# Nanobody edits against a MarR family repressor

The target was the MarR family 2-MHQ and catechol resistance regulon transcriptional repressor from Bacillota.

Target sequence: MQEDNYILIKMHRINSTIDRKTAHIAAQYGLTLGQFGVLEALYHAGDLTVGEVKEKILSTDGTIPVVVRNLVKCDLIRQRKDENDGRRHILSLTDKGREVIAKAYPENAVMIEQEMQVWNEEEKQTLVRLFKKFAR

Starting nanobody, numbered sequentially along the chain: QVQLQESGGGLVQAGGSLRLSCAASGSISSFFQIGWYRQAPGKQRELVAHSDHRDDTYYADSVKGRFTISRDNAKNTVYLQMNSLKPEDTAVYYCNAYVEREEGYYASYWGQGTQVTVSS

Predicted structure:
């Protein structure tokens, strides 16, 4: 009957644990958790607007405009005006940024796989099916 | 499901060469990335090299200049040419495919691994 609150708390705890470990990995590459998230979004999805990055990023330890500004200063991303809307900016990885995330992300992915080993494959497939019942 | 089969491991003297192969059951040109990881006893699994969907290649610093990843899309096979091998390259080498299942959702597939042993 009260499983709903238990589920919510456990989801928060799992996310916090993984974020802490991701932040540790990101720090080895000179990145904050938020910076890692922006680079990861661009790595997987290609060029994105700032708004699209905000929608895709899972966790951050700072505001997205500040994170983006700092990444530009470090030459890890660049931004340009959107050709169809000069008020919007498009973010892309620099070669330096791509080199960093192409190494940092695989290390983080291995960590996530280790954390998820508490579930066997059938259990993971069940979890995915259950999560898909939410709208997003 | 993607199935991966590694081959080409073995025992080799320091300074020698080996070529690993990984045959995939799916079209590797559709994967987000495919590559090689390794795990030595008592150590965590680490990236060795991968090739992504943009045809860019990435290497761990410890192997850069000595190892070359390549692929044959027609044969759905990825290769790791390992030159100037050192005893510290001794590990089980795993093929990994990283594939987008749905928009924004990725899955990793692993082979069973192939042992590489470099004697001094």
């Amino acid at each position: 009957m009260q499983e709903d609150n238990y589920i919510l708390i456990k989801m928060h705890r799992i996310n916090s644990t993984i974020d802490r470990k991701t932040a540790h990995i990101a720090a080895q590459y000179g990145l904050t958790l938020g910076q890692f998230g922006v680079l990861e979004a661009l790595y997987h999805a290609g060029d994105l607007t700032v708004g699209e990055v905000k929608e895709k990023i899972l966790s951050t330890d700072g505001t997205i405009p500040v994170v983006v500004r700092n990444l530009v200063k470090c030459d890890l991303i660049r931004q340009r005006k959107d050709e169809n809307d000069g008020r919007r900016h498009i973010l892309s990885l620099t070669d330096k940024g791509r080199e960093v995330i192409a190494k940092a992300y695989p290390e983080n992915a291995v960590m996530i796989e280790q954390e998820m080993q508490v579930w066997n494959e059938e259990e993971k497939q069940t979890l995915v099916r259950l999560f898909k019942k939410f709208a997003r | 499901q993607v199935q991966l089969q590694e081959s080409g491991g073995g025992l080799v003297q320091a300074g020698g060469s080996l070529r690993l192969s990984c045959a995939a059951s799916g079209s590797i040109s559709s994967f987000f990335q495919i590559g090689w990881y390794r795990q030595a006893p008592g150590k965590q699994r680490e990236l060795v090299a991968h090739s992504d969907h943009r045809d860019d290649t990435y290497y761990a610093d410890s192997v850069k200049g000595r190892f070359t990843i390549s692929r044959d899309n027609a044969k759905n096979t990825v290769y790791l040419q390992m030159n100037s091998l050192k005893p510290e390259d001794t590990a089980v080498y795993y093929c990994n495919a990283y594939v987008e299942r749905e928009e924004g959702y990725y899955a990793s597939y692993w082979g069973q691994g192939t042992q590489v042993t470099v004697s001094s």

All structures and binding effects described here were computed, not measured.

Trial 1. The phenylalanine 32 to tyrosine variant was predicted to bind far more weakly than the starting design, which served as the template. In the binder's CDR1 loop, Phe32 had rested against target Tyr43 and His44. Tyrosine added only a hydroxyl, yet the variant had no reliable binding pose, suggesting that this template could not accommodate the extra bulk or polarity.

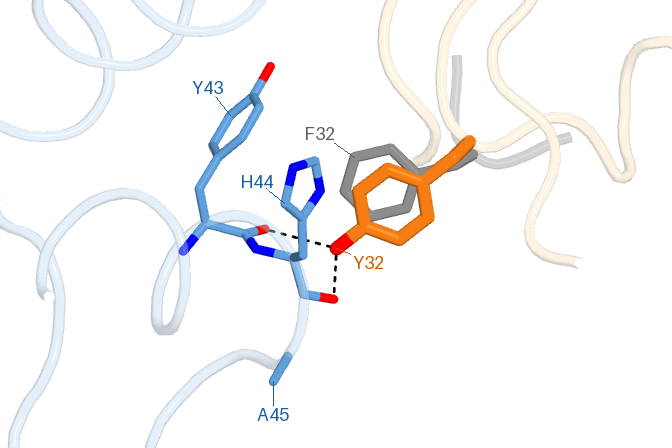
Phenylalanine 32 to tyrosine, with the old side chain in gray, the new one in orange, and target Tyr43, His44 and Ala45 in blue. The close-ups each come from a single predicted structure, whose polar contacts are dashed; the discussion ignores those that don't recur across predictions.

Trial 2. Glutamate 103 to phenylalanine was evaluated, and modelled binding was much weaker than the template's. Glu103, in the binder's CDR3, had made no lasting target contact, but the variant could not be placed with confidence. Lost contacts therefore did not explain the result.

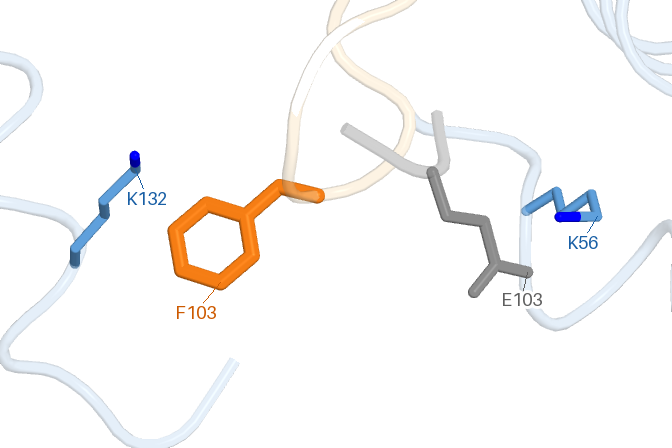
Glutamate 103 to phenylalanine, overlaid on the template's pose, with target Lys56 and Lys132.

Trial 3. With phenylalanine 32 to isoleucine, predicted binding deteriorated sharply. The binder's ring had packed against target Tyr43 and His44, and no dependable pose emerged without it. Isoleucine is also hydrophobic, so its branched shape may have suited these flat aromatic partners less well.

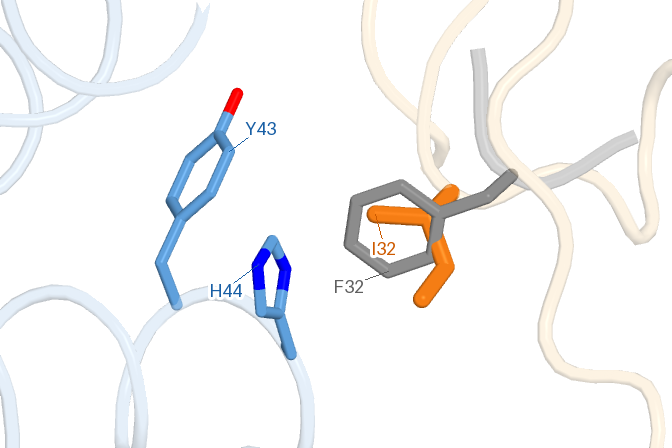
Phenylalanine 32 to isoleucine, with target Tyr43 and His44.

Trial 4. Tyrosine 58 to lysine appeared to leave computed affinity far lower. Tyr58, in the binder's CDR2, had lain against target Arg98 and Ala102, whereas the variant's placement was uncertain. The edit removed a broad packing surface and may also have brought a repelling charge near that arginine.

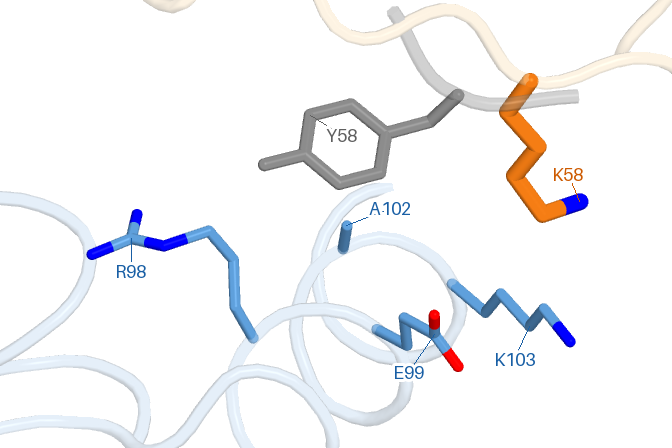
Tyrosine 58 to lysine, with target Arg98, Glu99, Ala102 and Lys103.

Trial 5. The arginine 54 to glutamate variant fell far short of the template in predicted binding. Arg54, in the binder's CDR2, had packed against target Arg98 despite their shared positive charge. Glutamate could in principle have formed a salt bridge, but no convincing pose resulted. The arginine's packing may have mattered more than the repulsion.

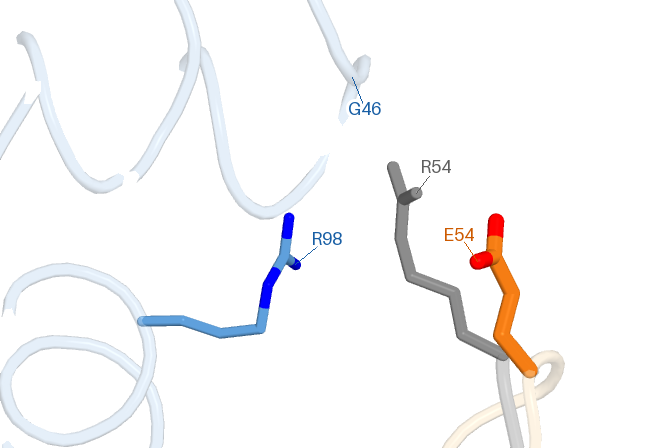
Arginine 54 to glutamate, overlaid on the template's pose, with target Gly46 and Arg98.

Trial 6. Tyrosine 58 to asparagine was tested, and this binder was expected to bind much more weakly than the template. Packing against target Arg98 and Ala102 gave way to a poorly defined complex. Since a neutral replacement also fared badly, loss of the ring was a likelier common cause than the charge introduced in trial 4.

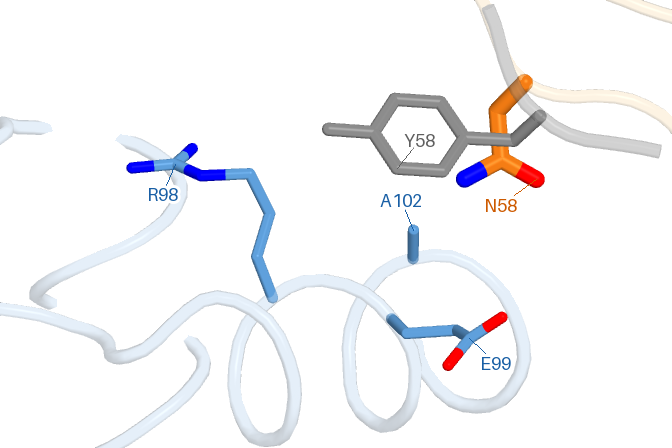
Tyrosine 58 to asparagine, with target Arg98, Glu99 and Ala102.

Trial 7. For tyrosine 98 to aspartate, modelled binding declined steeply. The binder's Tyr98, in CDR3, had both hydrogen-bonded to and packed against target His44 and Tyr105, while the variant found no settled pose. Aspartate was perhaps too short to reach these partners, or its negative charge unsuited to the site.

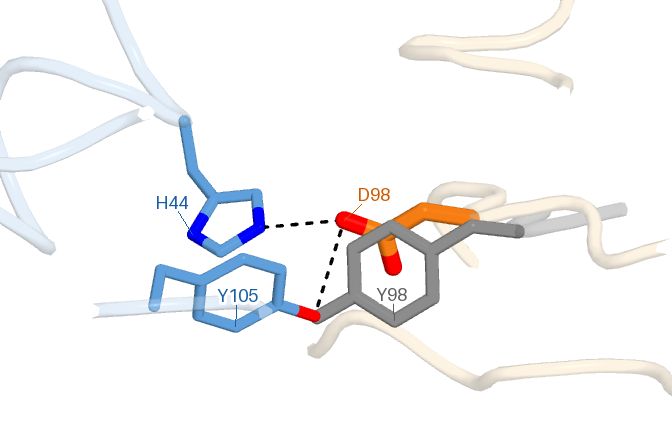
Tyrosine 98 to aspartate, with target His44 and Tyr105.

Trial 8. Glutamate 102 to tyrosine seemed to leave predicted affinity much lower. Glu102, in the binder's CDR3, had formed a salt bridge with target Lys132, which neutral tyrosine could not reproduce. The variant's pose was unreliable, and either the lost charge or the added ring could have been responsible.

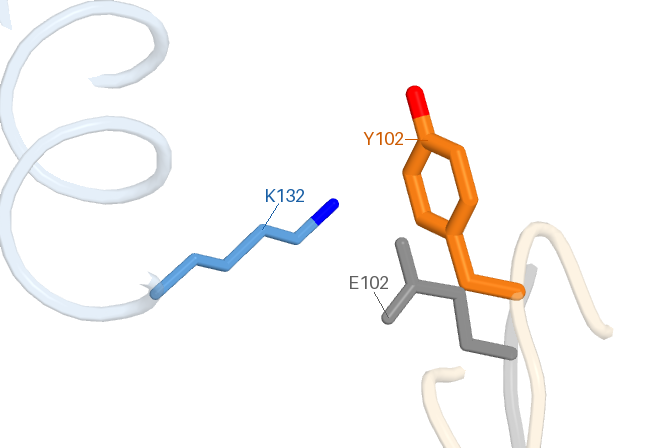
Glutamate 102 to tyrosine, overlaid on the template's pose, with target Lys132.

Trial 9. The glutamate 100 to lysine variant roughly paralleled the template in computed binding. Neither side chain at this CDR3 position engaged the target consistently, which probably explained why the charge reversal was tolerated. The starting design remained the template.

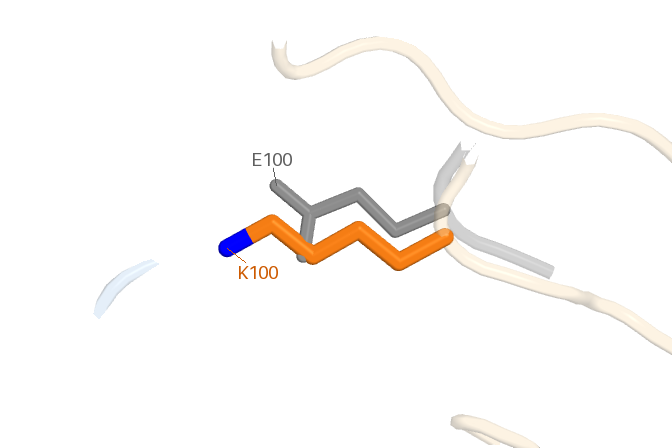
Glutamate 100 to lysine, with no target residue near enough to draw.

Trial 10. Tyrosine 98 to arginine was evaluated, and the binder was predicted to bind more strongly than the template. Its new Arg98 still packed against target Tyr105 but gave up both of tyrosine's hydrogen bonds and the packing on target His44, so contacts alone did not explain the gain. Unlike aspartate, a long, positive side chain may have complemented nearby target Glu113. This variant became the template.

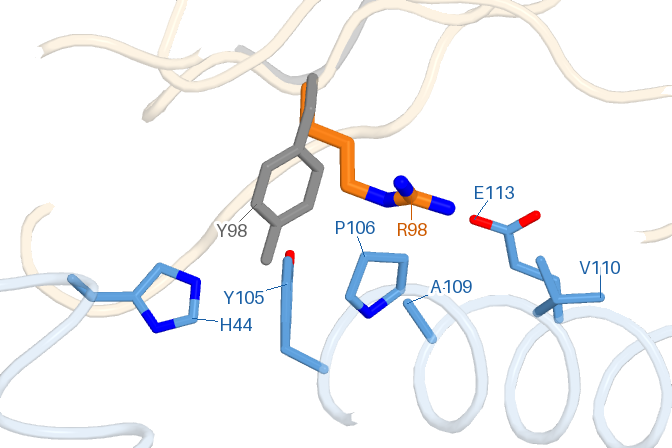
Tyrosine 98 to arginine, with target His44, Tyr105, Pro106, Ala109, Val110 and Glu113.

Trial 11. With glutamine 33 to methionine, modelled binding improved. This CDR1 position exchanged a hydrogen bond to target Tyr43 for packing against both Tyr43 and Tyr105. Elsewhere, binder His53 gained contact with target Tyr43, and binder Tyr37 lost contact with target Pro106. The two target rings apparently favored a flexible, nonpolar neighbor over an amide. Met33 joined Arg98 in the template.

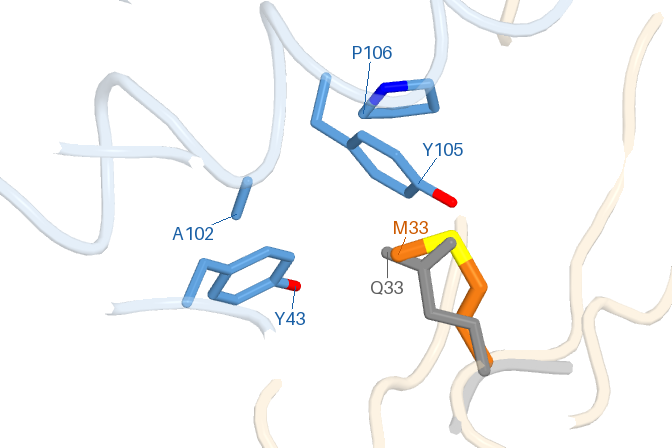
Glutamine 33 to methionine, with target Tyr43, Ala102, Tyr105 and Pro106.

Trial 12. Glutamate 102 to proline appeared to leave predicted affinity about where it was. The salt bridge to target Lys132 disappeared, proline made no lasting contact, and binder His53 no longer packed against target Tyr43. The bridge thus seemed dispensable, hinting that tyrosine itself had been the difficulty in trial 8, although the templates differed. The edit was not kept.

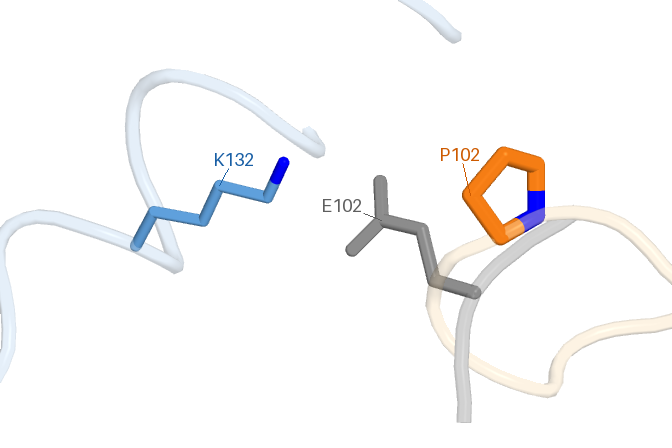
Glutamate 102 to proline, with target Lys132.

Trial 13. The aspartate 52 to leucine variant greatly underperformed the template in computed binding. In this template, Asp52 of CDR2 hydrogen-bonded to target Tyr43. Leucine's side chain cannot make that bond, and the variant could not be positioned reliably, which suggested a need for a small polar group here.

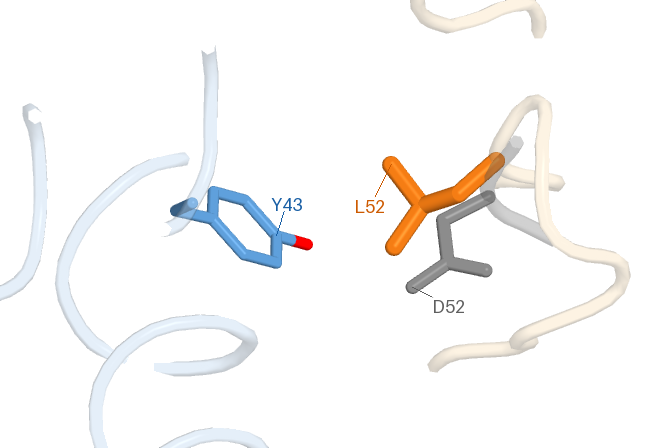
Aspartate 52 to leucine, with target Tyr43.

Trial 14. Phenylalanine 32 to tyrosine was tested on the template carrying Met33 and Arg98, and predicted binding was stronger. Binder Phe32 had touched target Tyr43, His44 and Tyr105, whereas Tyr32 packed only against His44 and hydrogen-bonded to it. Target Tyr43 gained packing from binder Asp52 and a hydrogen bond to its backbone from binder His53. Binder Leu47 met target Lys103, while binder Arg98 lost the packing and hydrogen bond it had by then made with target Tyr105. The contrast with trial 1 implied that one or both intervening edits had let the hydroxyl find a partner. Tyr32 was carried forward.

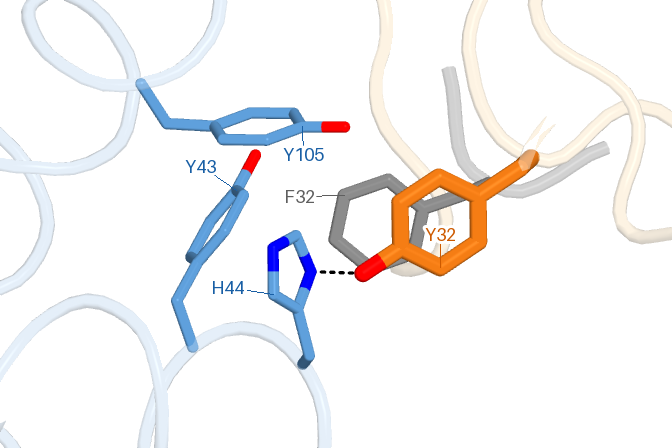
Phenylalanine 32 to tyrosine, with target Tyr43, His44 and Tyr105.

Trial 15. For tyrosine 58 to arginine, modelled binding deteriorated relative to the new template. Binder Tyr58 had packed against target Glu99 and Ala102. Arginine kept the Ala102 contact and formed a salt bridge with Glu99, but binder Leu47 parted from target Lys103. The new charge pair apparently did not make up for the ring, consistent with the lysine and asparagine results.

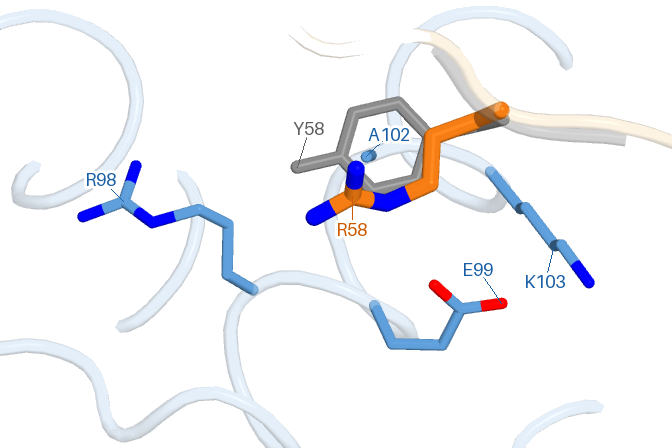
Tyrosine 58 to arginine, with target Arg98, Glu99, Ala102 and Lys103.

Trial 16. Aspartate 56 to tyrosine seemed to leave computed affinity far lower. Asp56, in the binder's CDR2, had only grazed target Arg98, and tyrosine packed against it. However, binder Leu47, Arg54 and Tyr106 lost their packing against target Lys103, Arg98 and His44, respectively. The larger side chain may have shifted the binder, and removing a negative charge near two arginines may have added to the cost.

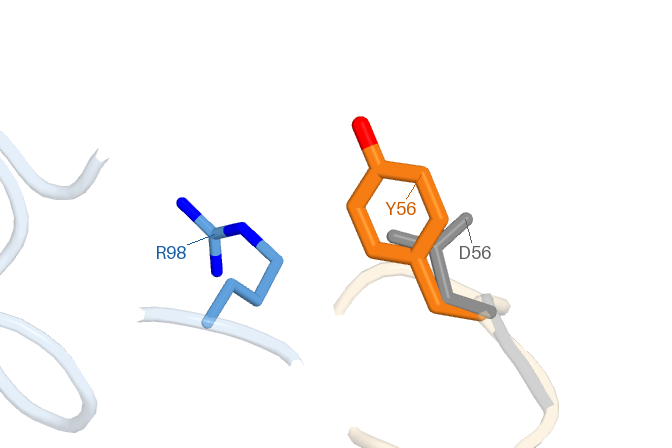
Aspartate 56 to tyrosine, with target Arg98.

The best design came from trial 14 and combined tyrosine 98 to arginine, glutamine 33 to methionine and phenylalanine 32 to tyrosine. It had a confidently modelled interface and was predicted to bind far better than the starting design.

Final sequence: QVQLQESGGGLVQAGGSLRLSCAASGSISSFYMIGWYRQAPGKQRELVAHSDHRDDTYYADSVKGRFTISRDNAKNTVYLQMNSLKPEDTAVYYCNARVEREEGYYASYWGQGTQVTVSS

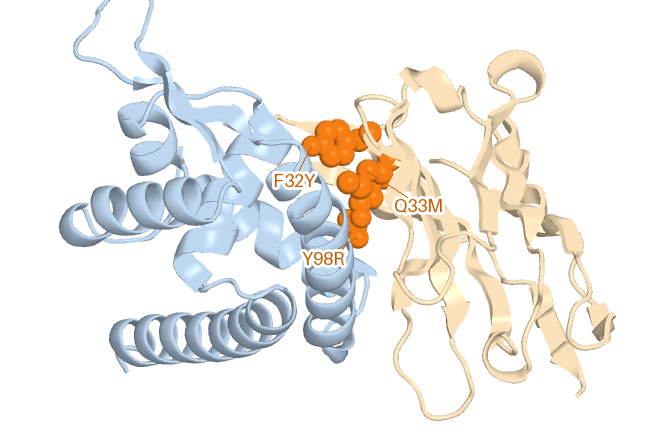
The final complex, with the target in pale blue, the binder in pale orange and the edited side chains Tyr32, Met33 and Arg98 as orange spheres.

Overall, the predictions favored a binder that met target Tyr43, His44 and Tyr105 with close packing and a few well-placed hydrogen bonds. On the binder, this meant nonpolar methionine at 33, polar Asp52, and an aromatic ring at 32, with tyrosine preferred only in the template containing Met33 and Arg98. At binder position 98 they favored long, positive arginine, which in the final model formed a salt bridge with target Glu113. Along the target helix bearing Arg98, Glu99 and Ala102, they favored retaining the binder's aromatic Tyr58, long Arg54 and small, acidic Asp56.

The predictions disfavored aromatic replacements at binder positions 56, 102 and 103, branched hydrophobic side chains at 32 and 52, and aspartate at 98. They also weighed against trading existing packing at 54 or 58 for an apparent charge match.